Researcher: The target is a response regulator from Nostocales, possibly just one domain of it: MKKQNLERPRILIADDEENYRNLLTLILDNQGWKVSQASNGKEAIEKVLSLQPDLLILDYRMPGLTGAQVYRYLQLNGINLPVVLVSSEFELQKLASSLGIVHFLNKPFDIQDLLTMIQSAYDNFLIKQ

The starting binder is this nanobody, numbered sequentially rather than by an antibody scheme: QVQLQESGGGLVQAGGSLRLSCAASGSGFLGMRTGWYRQAPGKEREFVAGIDFVDRTDYADSVKGRFTISRDNDTVYLQMNSLKPEDTAVYYCAALVFFRDDDGAPEEYWGQGTQVTVSS

Predicted complex (target, then binder):
């Protein structure tokens, strides 16, 4: 146990909707996460690399790169972290399956479902380490 | 469709320098990663250097400290300094690209190659 290096787990929210990111930030900070935001796919990749978050909430539709393309970049570069894919996209389950993502939510969703999904993704990743 | 065109190869004496260029042309694509590979006669093609969408670079051990990869828009450069006869090869540019609105795996494209010959 690291006595002086204990930190809140870090979460990165990658979504192009500012009000949505701000709402989630408020909620997740209250749940004990250190929250960072990205408004597009390039920024998401840059911040995954620089901040090394413990979990990524990844929207599918973003300027530049889609969430699918962001995820494929991470896979091809051997960057492993738990990801929760969120989208209003039709057939999100099919998209998630094609990427190998098991944690996903269709918008709109209840905040409790998001919190449960985040915890499941985080816990599942730690067990597999 | 993406087309990659290498240029800048040629004959140089050991200890000299060359700068290779790889220009990408086409529409509707985003370059995820671009790299240089080389193939000497009778040998397997080997990785030389790569640069990705966020400018992360990596190099084969055999060229570290002598070669530098960089990018300016759709053109990727390889500055080759302190060249040795064992650097003699055909140098290929290769890119992994995403096409707009395609969720599939990235597609790989290769240039035609440019000859680099280092004389002793």
């Amino acid at each position: 146990m690291k006595k002086q290096n204990l930190e809140r787990p870090r979460i990165l929210i990658a979504d192009d909707e500012e009000n949505y990111r701000n709402l989630l930030t408020l909620i997740l900070d209250n749940q004990g996460w250190k929250v960072s935001q990205a408004s597009n796919g390039k920024e998401a990749i840059e911040k995954v690399l620089s901040l090394q978050p413990d979990l990524l909430i990844l929207d599918y539709r973003m300027p530049g790169l889609t969430g699918a393309q962001v995820y494929r970049y991470l896979q091809l570069n051997g960057i492993n972290l738990p990801v929760v894919l969120v989208s209003s996209e039709f057939e999100l389950q099919k998209l998630a399956s094609s990427l190998g993502i098991v944690h996903f939510l269709n918008k709109p969703f209840d905040i409790q479902d998001l919190l449960t999904m985040i915890q499941s993704a985080y816990d599942n990743f730690l067990i597999k380490q | 469709q993406v087309q990659l065109q290498e240029s800048g190869g040629g004959l140089v004496q050991a200890g000299g320098s060359l700068r290779l260029s790889c220009a990408a042309s086409g529409s509707g694509f985003l370059g995820m990663r671009t790299g240089w590979y080389r193939q000497a006669p009778g040998k397997e093609r080997e990785f030389v250097a790569g640069i990705d969408f966020v400018d992360r670079t990596d190099y084969a051990d055999s060229v570290k400290g002598r070669f530098t990869i960089s990018r300016d828009n759709d053109t990727v450069y390889l500055q080759m300094n302190s060249l040795k006869p064992e650097d003699t090869a055909v140098y290929y540019c290769a890119a992994l690209v995403f096409f707009r609105d395609d969720d599939g795996a990235p597609e790989e494209y290769w240039g035609q190659g440019t000859q680099v010959t280092v004389s002793s």

How does it sit?

Modeller: Every structure and outcome here is a prediction, and real binding may differ. The nanobody covers a largely helical face of the target. In CDR1, Leu30 rests on target Leu65, and Met32 on Tyr73 and Leu76. In CDR2, Asp52 hydrogen-bonds to Tyr73, while Phe53, Val54 and Arg56 line Lys42, Ile45 and Leu49. CDR3 runs past Gln69, Arg72 and Leu76 to reach Tyr60.

Researcher: Does binding survive F53L/D103P/A105W intact?

Modeller: Yes, and it is predicted to improve, making this the incumbent. In CDR3, Ala105 only grazed target Arg72, whereas tryptophan's broad ring covers Arg72, Gln75 and Leu76. Leu53 keeps target Leu65 and trades Lys42 for Tyr73. Pro103 loses aspartate's hydrogen bond to Tyr60, and binder Asp102 its backbone bond to Gln69. The added coverage plausibly outweighs those losses.

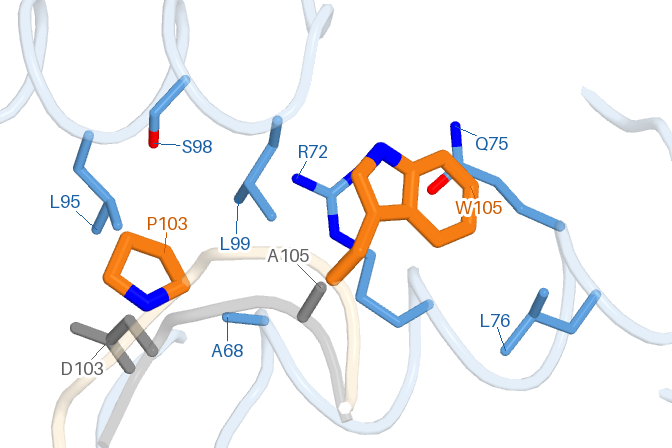
D103P and A105W near Arg72, Gln75, Leu76 and Leu95, with old side chains gray, new ones orange and target residues blue. Throughout, dashed lines are the polar contacts of just the one model drawn; the text goes by what most predictions agree on, which may be fewer bonds.

Researcher: Does R56D/W105E bind more tightly or more loosely than the incumbent?

Modeller: Far more loosely, by prediction, with no reliable placement. Arg56 lay against target Leu49 and Trp105 against Leu76, and short acids probably make poor covers for leucines.

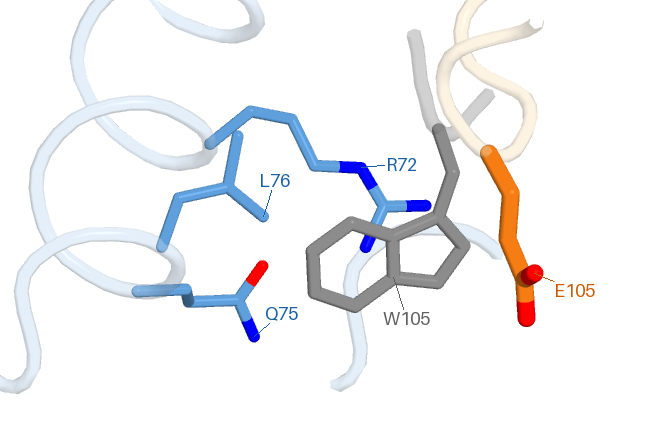
W105E beside target Arg72, Gln75 and Leu76.

Researcher: Is F99W/D102S/P103D deleterious?

Modeller: No, it is predicted to be advantageous and becomes the incumbent. Restored Asp103 accepts a hydrogen bond from target Tyr60, which proline cannot, and regains Ala68. Trp99 makes a backbone hydrogen bond to Gln69, which phenylalanine only brushed. Ser102 comes into faint contact with Gln69, while binder Asp101 loses a salt bridge to target Arg61.

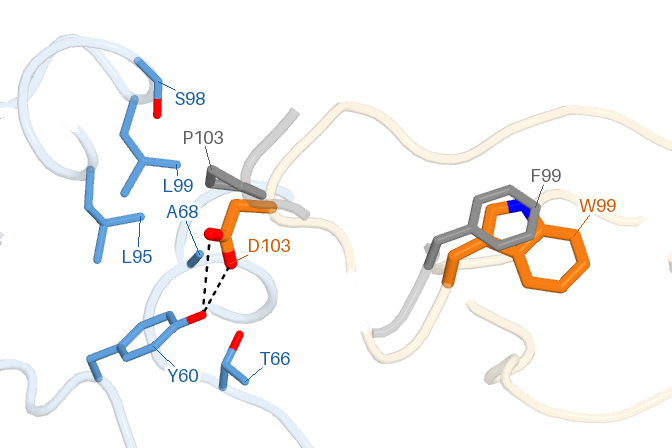
P103D and F99W, with target Tyr60, Ala68 and Leu95.

Researcher: Characterise the effect of L53K/V54S/W105Y.

Modeller: Strongly unfavourable: predicted binding suffers and the pose becomes uncertain. Leu53 touched target Leu65 and Tyr73, and Val54 touched Lys42, Ile45 and Glu46. Polar replacements may spoil that packing, and tyrosine offers less ring surface at 105.

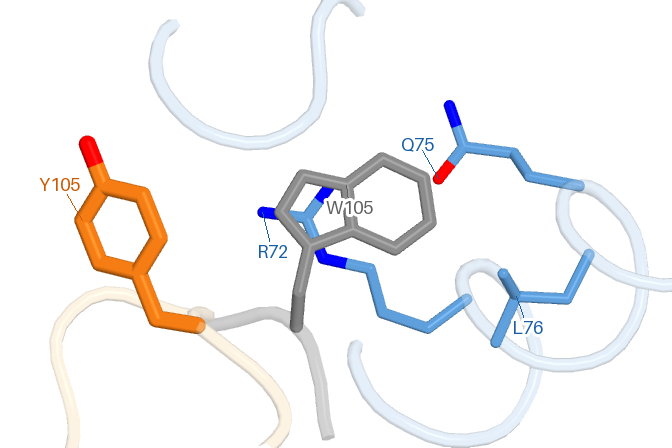
W105Y laid onto the earlier design's pose, beside target Arg72, Gln75 and Leu76.

Researcher: Does binding hold up under R56N/F98Y/S102R?

Modeller: No, it is predicted to weaken sharply, leaving no dependable pose. Asparagine may fall short of target Leu49. In CDR3, position 98 gains a hydroxyl where it met Gln69 and Arg72, and 102 gains bulk and charge beside Gln69. Any could be responsible.

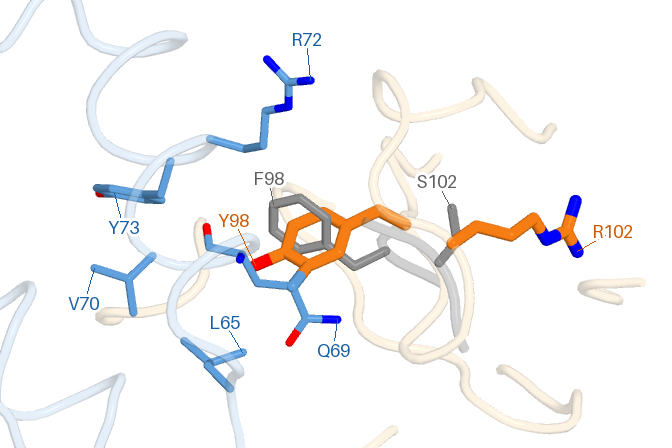
F98Y and S102R near target Leu65, Gln69, Arg72 and Tyr73.

Researcher: Is D52V/D103V/W105E tighter or looser?

Modeller: Much looser in the prediction, which settles on no pose. Valines cannot reproduce the aspartates' hydrogen bonds to target Tyr73 and Tyr60, and the ring at 105 disappears.

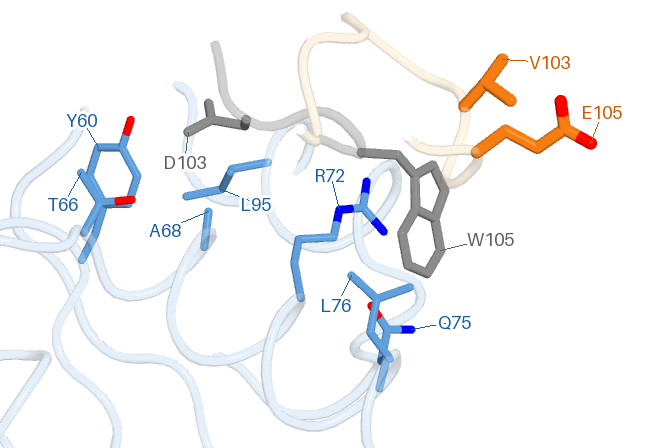
D103V and W105E laid onto the earlier design's pose, with target Tyr60, Arg72 and Leu76.

Researcher: Does M32R/D52V/F98E harm binding?

Modeller: Yes, severely, as modelled, and its placement is unresolved. Met32 and Phe98 offered nonpolar surface around target Tyr73, Leu76 and Gln69. Burying charges there is probably costly, and Val52 cannot bond to Tyr73's hydroxyl.

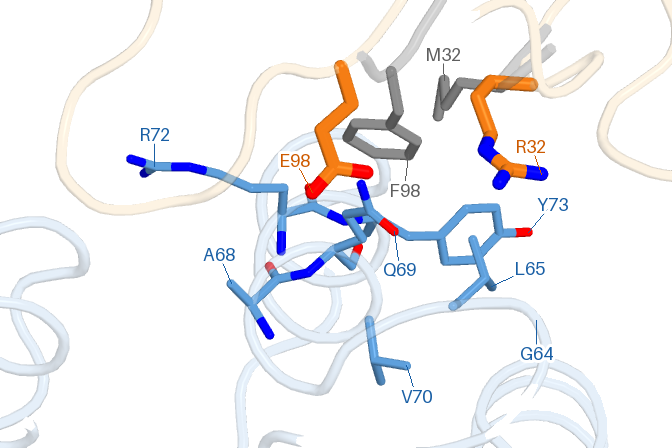
F98E and M32R laid onto the earlier design's pose, near target Gln69, Arg72 and Tyr73.

Researcher: What is the effect of D52T/R56M/D103Y?

Modeller: Very unfavourable for predicted binding, with no trustworthy pose. Both tyrosine-binding aspartates go, along with the arginine on target Leu49. A bulky ring may also fit poorly among Tyr60, Ala68 and Leu95.

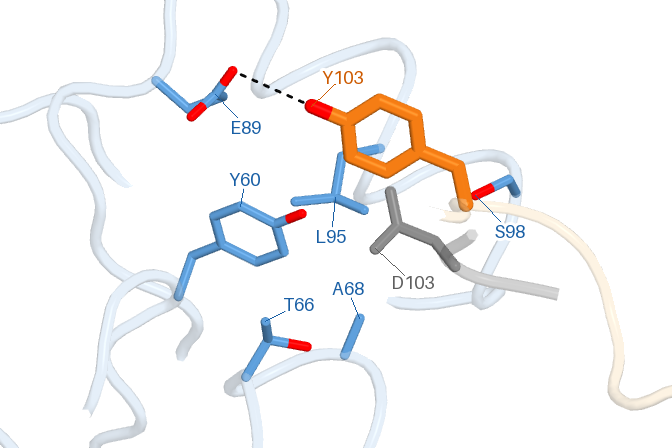
D103Y beside target Tyr60, Ala68 and Leu95.

Researcher: Does binding survive L30T/M32V/G104D?

Modeller: Yes, predicted binding improves, and this is the new incumbent. Thr30 keeps leucine's contact with target Leu65. The shorter Val32 now only skims Tyr73 and Leu76, and Asp104, like glycine, hardly reaches Arg72. Opposite charges might help there, but the contacts don't explain the gain.

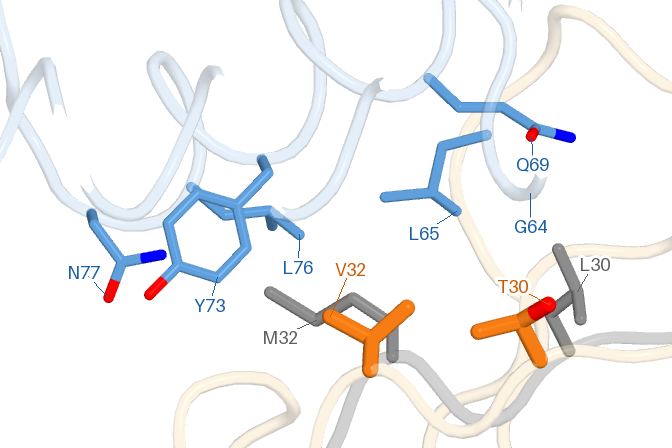
M32V and L30T, with target Leu65, Tyr73 and Leu76.

Researcher: Does L53N/F98R/D103E tighten or loosen binding?

Modeller: It is expected to loosen it greatly, and no clear pose emerges. Asn53 brings polarity to target Leu65, Arg98 would put positive charge by Arg72, and glutamate may be too long for aspartate's fit against Tyr60.

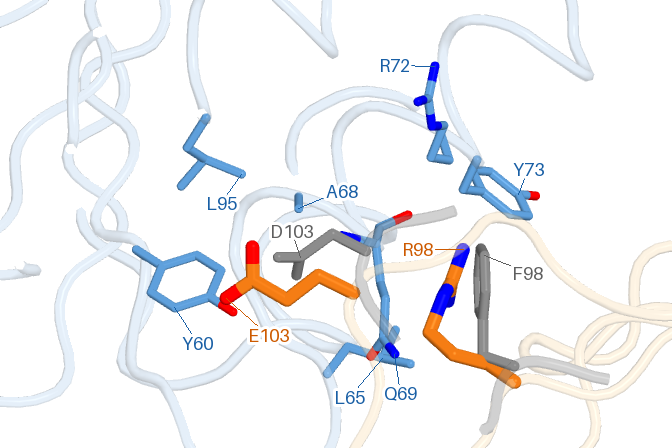
D103E and F98R laid onto the earlier design's pose, near target Tyr60, Gln69 and Arg72.

Researcher: Is T30E/D103S/P106V deleterious?

Modeller: Yes, highly so in the prediction. Glu30 still meets target Leu65, but Ser103 loses the hydrogen bonds to Tyr60 and Arg72. Position 106 moves from Leu76 to Arg72, Trp105 leaves Arg72 and Gln75, and Ser102 loses a backbone bond to Gln69. CDR3 appears to come unseated.

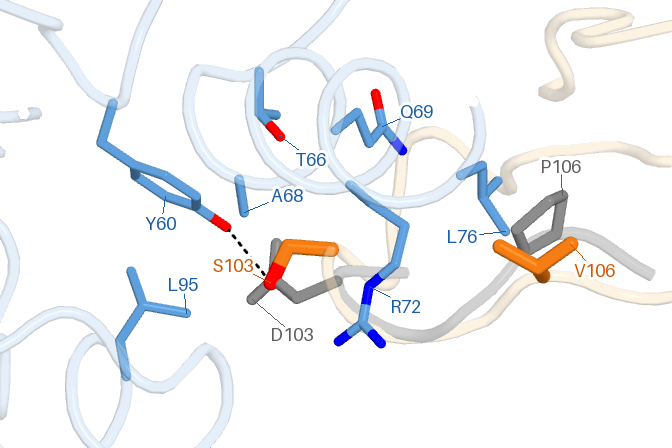
D103S and P106V, with target Tyr60, Arg72 and Leu76.

Researcher: Characterise L53F/F98Y.

Modeller: Markedly unfavourable for predicted binding. Yet Phe53 adds target Lys42 and Ile45, and Tyr98 adds Leu65 plus hydrogen bonds to the backbone of Gln69 and Tyr73. Binder framework Arg71 nears the like-charged Lys42, which might cost something, but these contacts don't account for so large a drop.

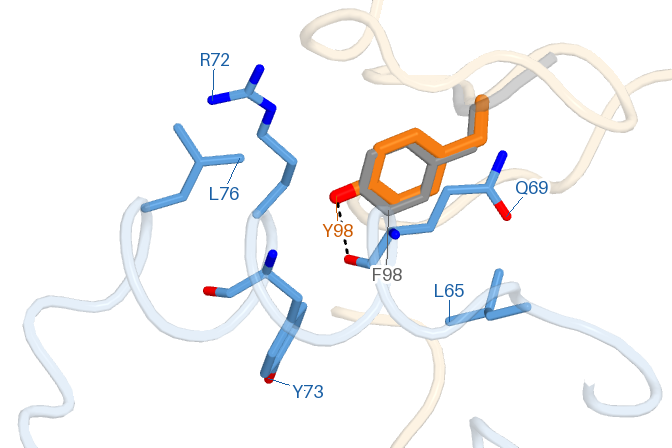
F98Y among target Leu65, Gln69, Arg72 and Tyr73.

Researcher: Does binding come through V32I/D103F intact?

Modeller: No, it is predicted to weaken. Ile32 presses on target Tyr73, while Asp52 and Leu53 stop packing there and Leu53 picks up Lys42. Phe103 retains Leu95 and the backbone bond to Arg72 but gives up Tyr60 and Ala68, a likely cost.

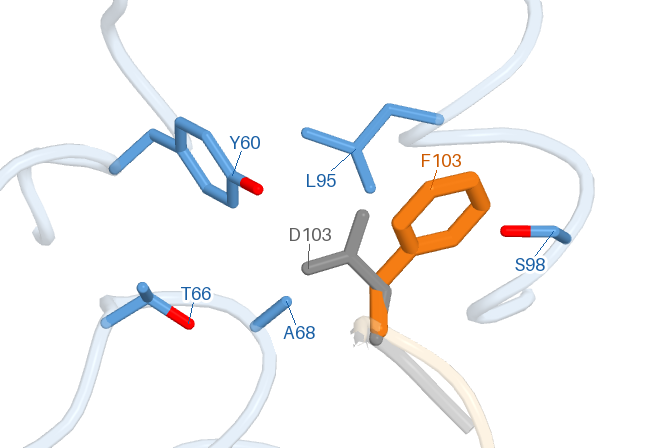
D103F near target Tyr60, Ala68 and Leu95.

Researcher: Is R56I/R100L/W105L tighter or looser?

Modeller: Far looser, as computed. Ile56 scarcely reaches target Leu49 and lacks the hydrogen bond Arg56 makes to Asn77 in the incumbent. Position 100 stays peripheral. Leu105 keeps Arg72 but loses Gln75 and Leu76, suggesting that hydrophobicity cannot replace tryptophan's breadth.

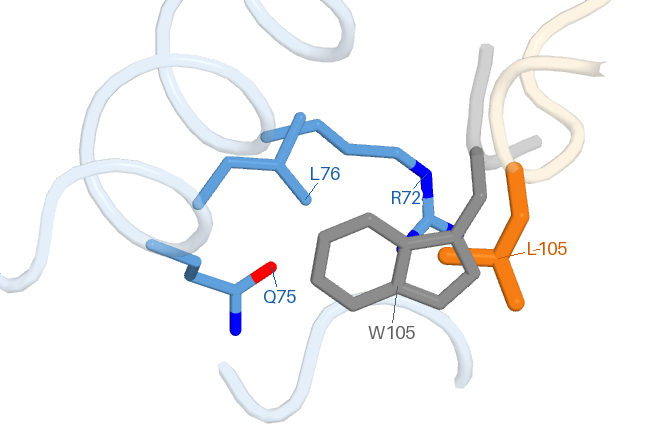
W105L beside target Arg72, Gln75 and Leu76.

Researcher: Is G31I/L53I harmful?

Modeller: No, it is predicted to help and takes over as incumbent. Ile53 keeps target Tyr73 and exchanges Leu65 for Lys42. Val32 settles onto Leu65 and Tyr73, though Asp52 packs less on Tyr73. Ile31, like glycine, makes no lasting target contact, but may stiffen CDR1. Binder Arg71 again nears Lys42, so that approach seems tolerable.

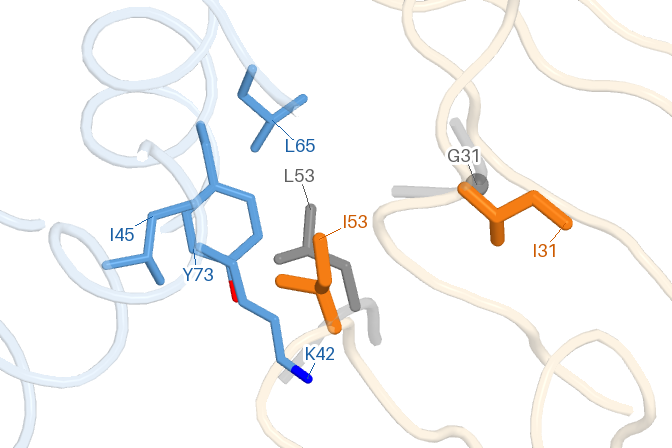
L53I and G31I, with target Lys42, Leu65 and Tyr73.

Researcher: Which design is best overall?

Modeller: That one, carrying L30T/G31I/M32V/F53I/F99W/D102S/G104D/A105W relative to the start. It has a confident pose and is predicted to bind far better: QVQLQESGGGLVQAGGSLRLSCAASGSGFTIVRTGWYRQAPGKEREFVAGIDIVDRTDYADSVKGRFTISRDNDTVYLQMNSLKPEDTAVYYCAALVFWRDSDDWPEEYWGQGTQVTVSS

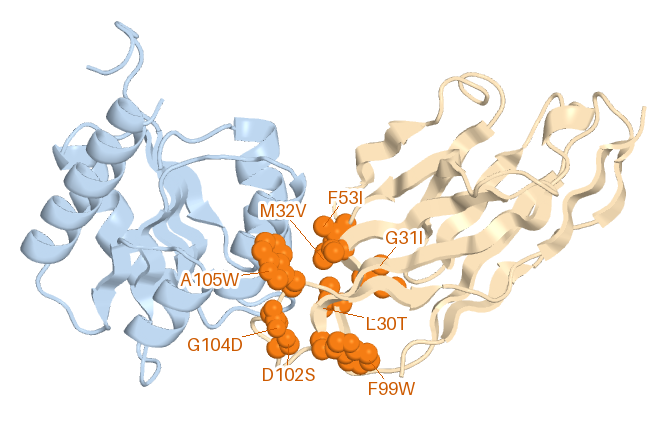
The final complex, target pale blue and binder pale orange, with side chains that differ from the start as orange spheres.

Researcher: What does this target want from a binder?

Modeller: Mutations always come in groups here, so preferences at single positions are inferences. The predictions favour aspartates at binder positions 52 and 103, accepting hydrogen bonds from target Tyr73 and Tyr60, although one improving round tolerates Pro103. They favour tryptophan at 105 across Arg72, Gln75 and Leu76, supported by Pro106, and phenylalanine at 98, with backbone bonds from 99 and 102 to Gln69.

Compact side chains, Thr30, Val32, Ile53 and Val54, suit the stretch from target Leu65 and Tyr73 to Ile45, while long Arg56 reaches Leu49. The predictions argue against shrinking 105, replacing Arg56, putting polar residues at 53, adding charge or a hydroxyl at 98, or placing an aromatic ring at 103.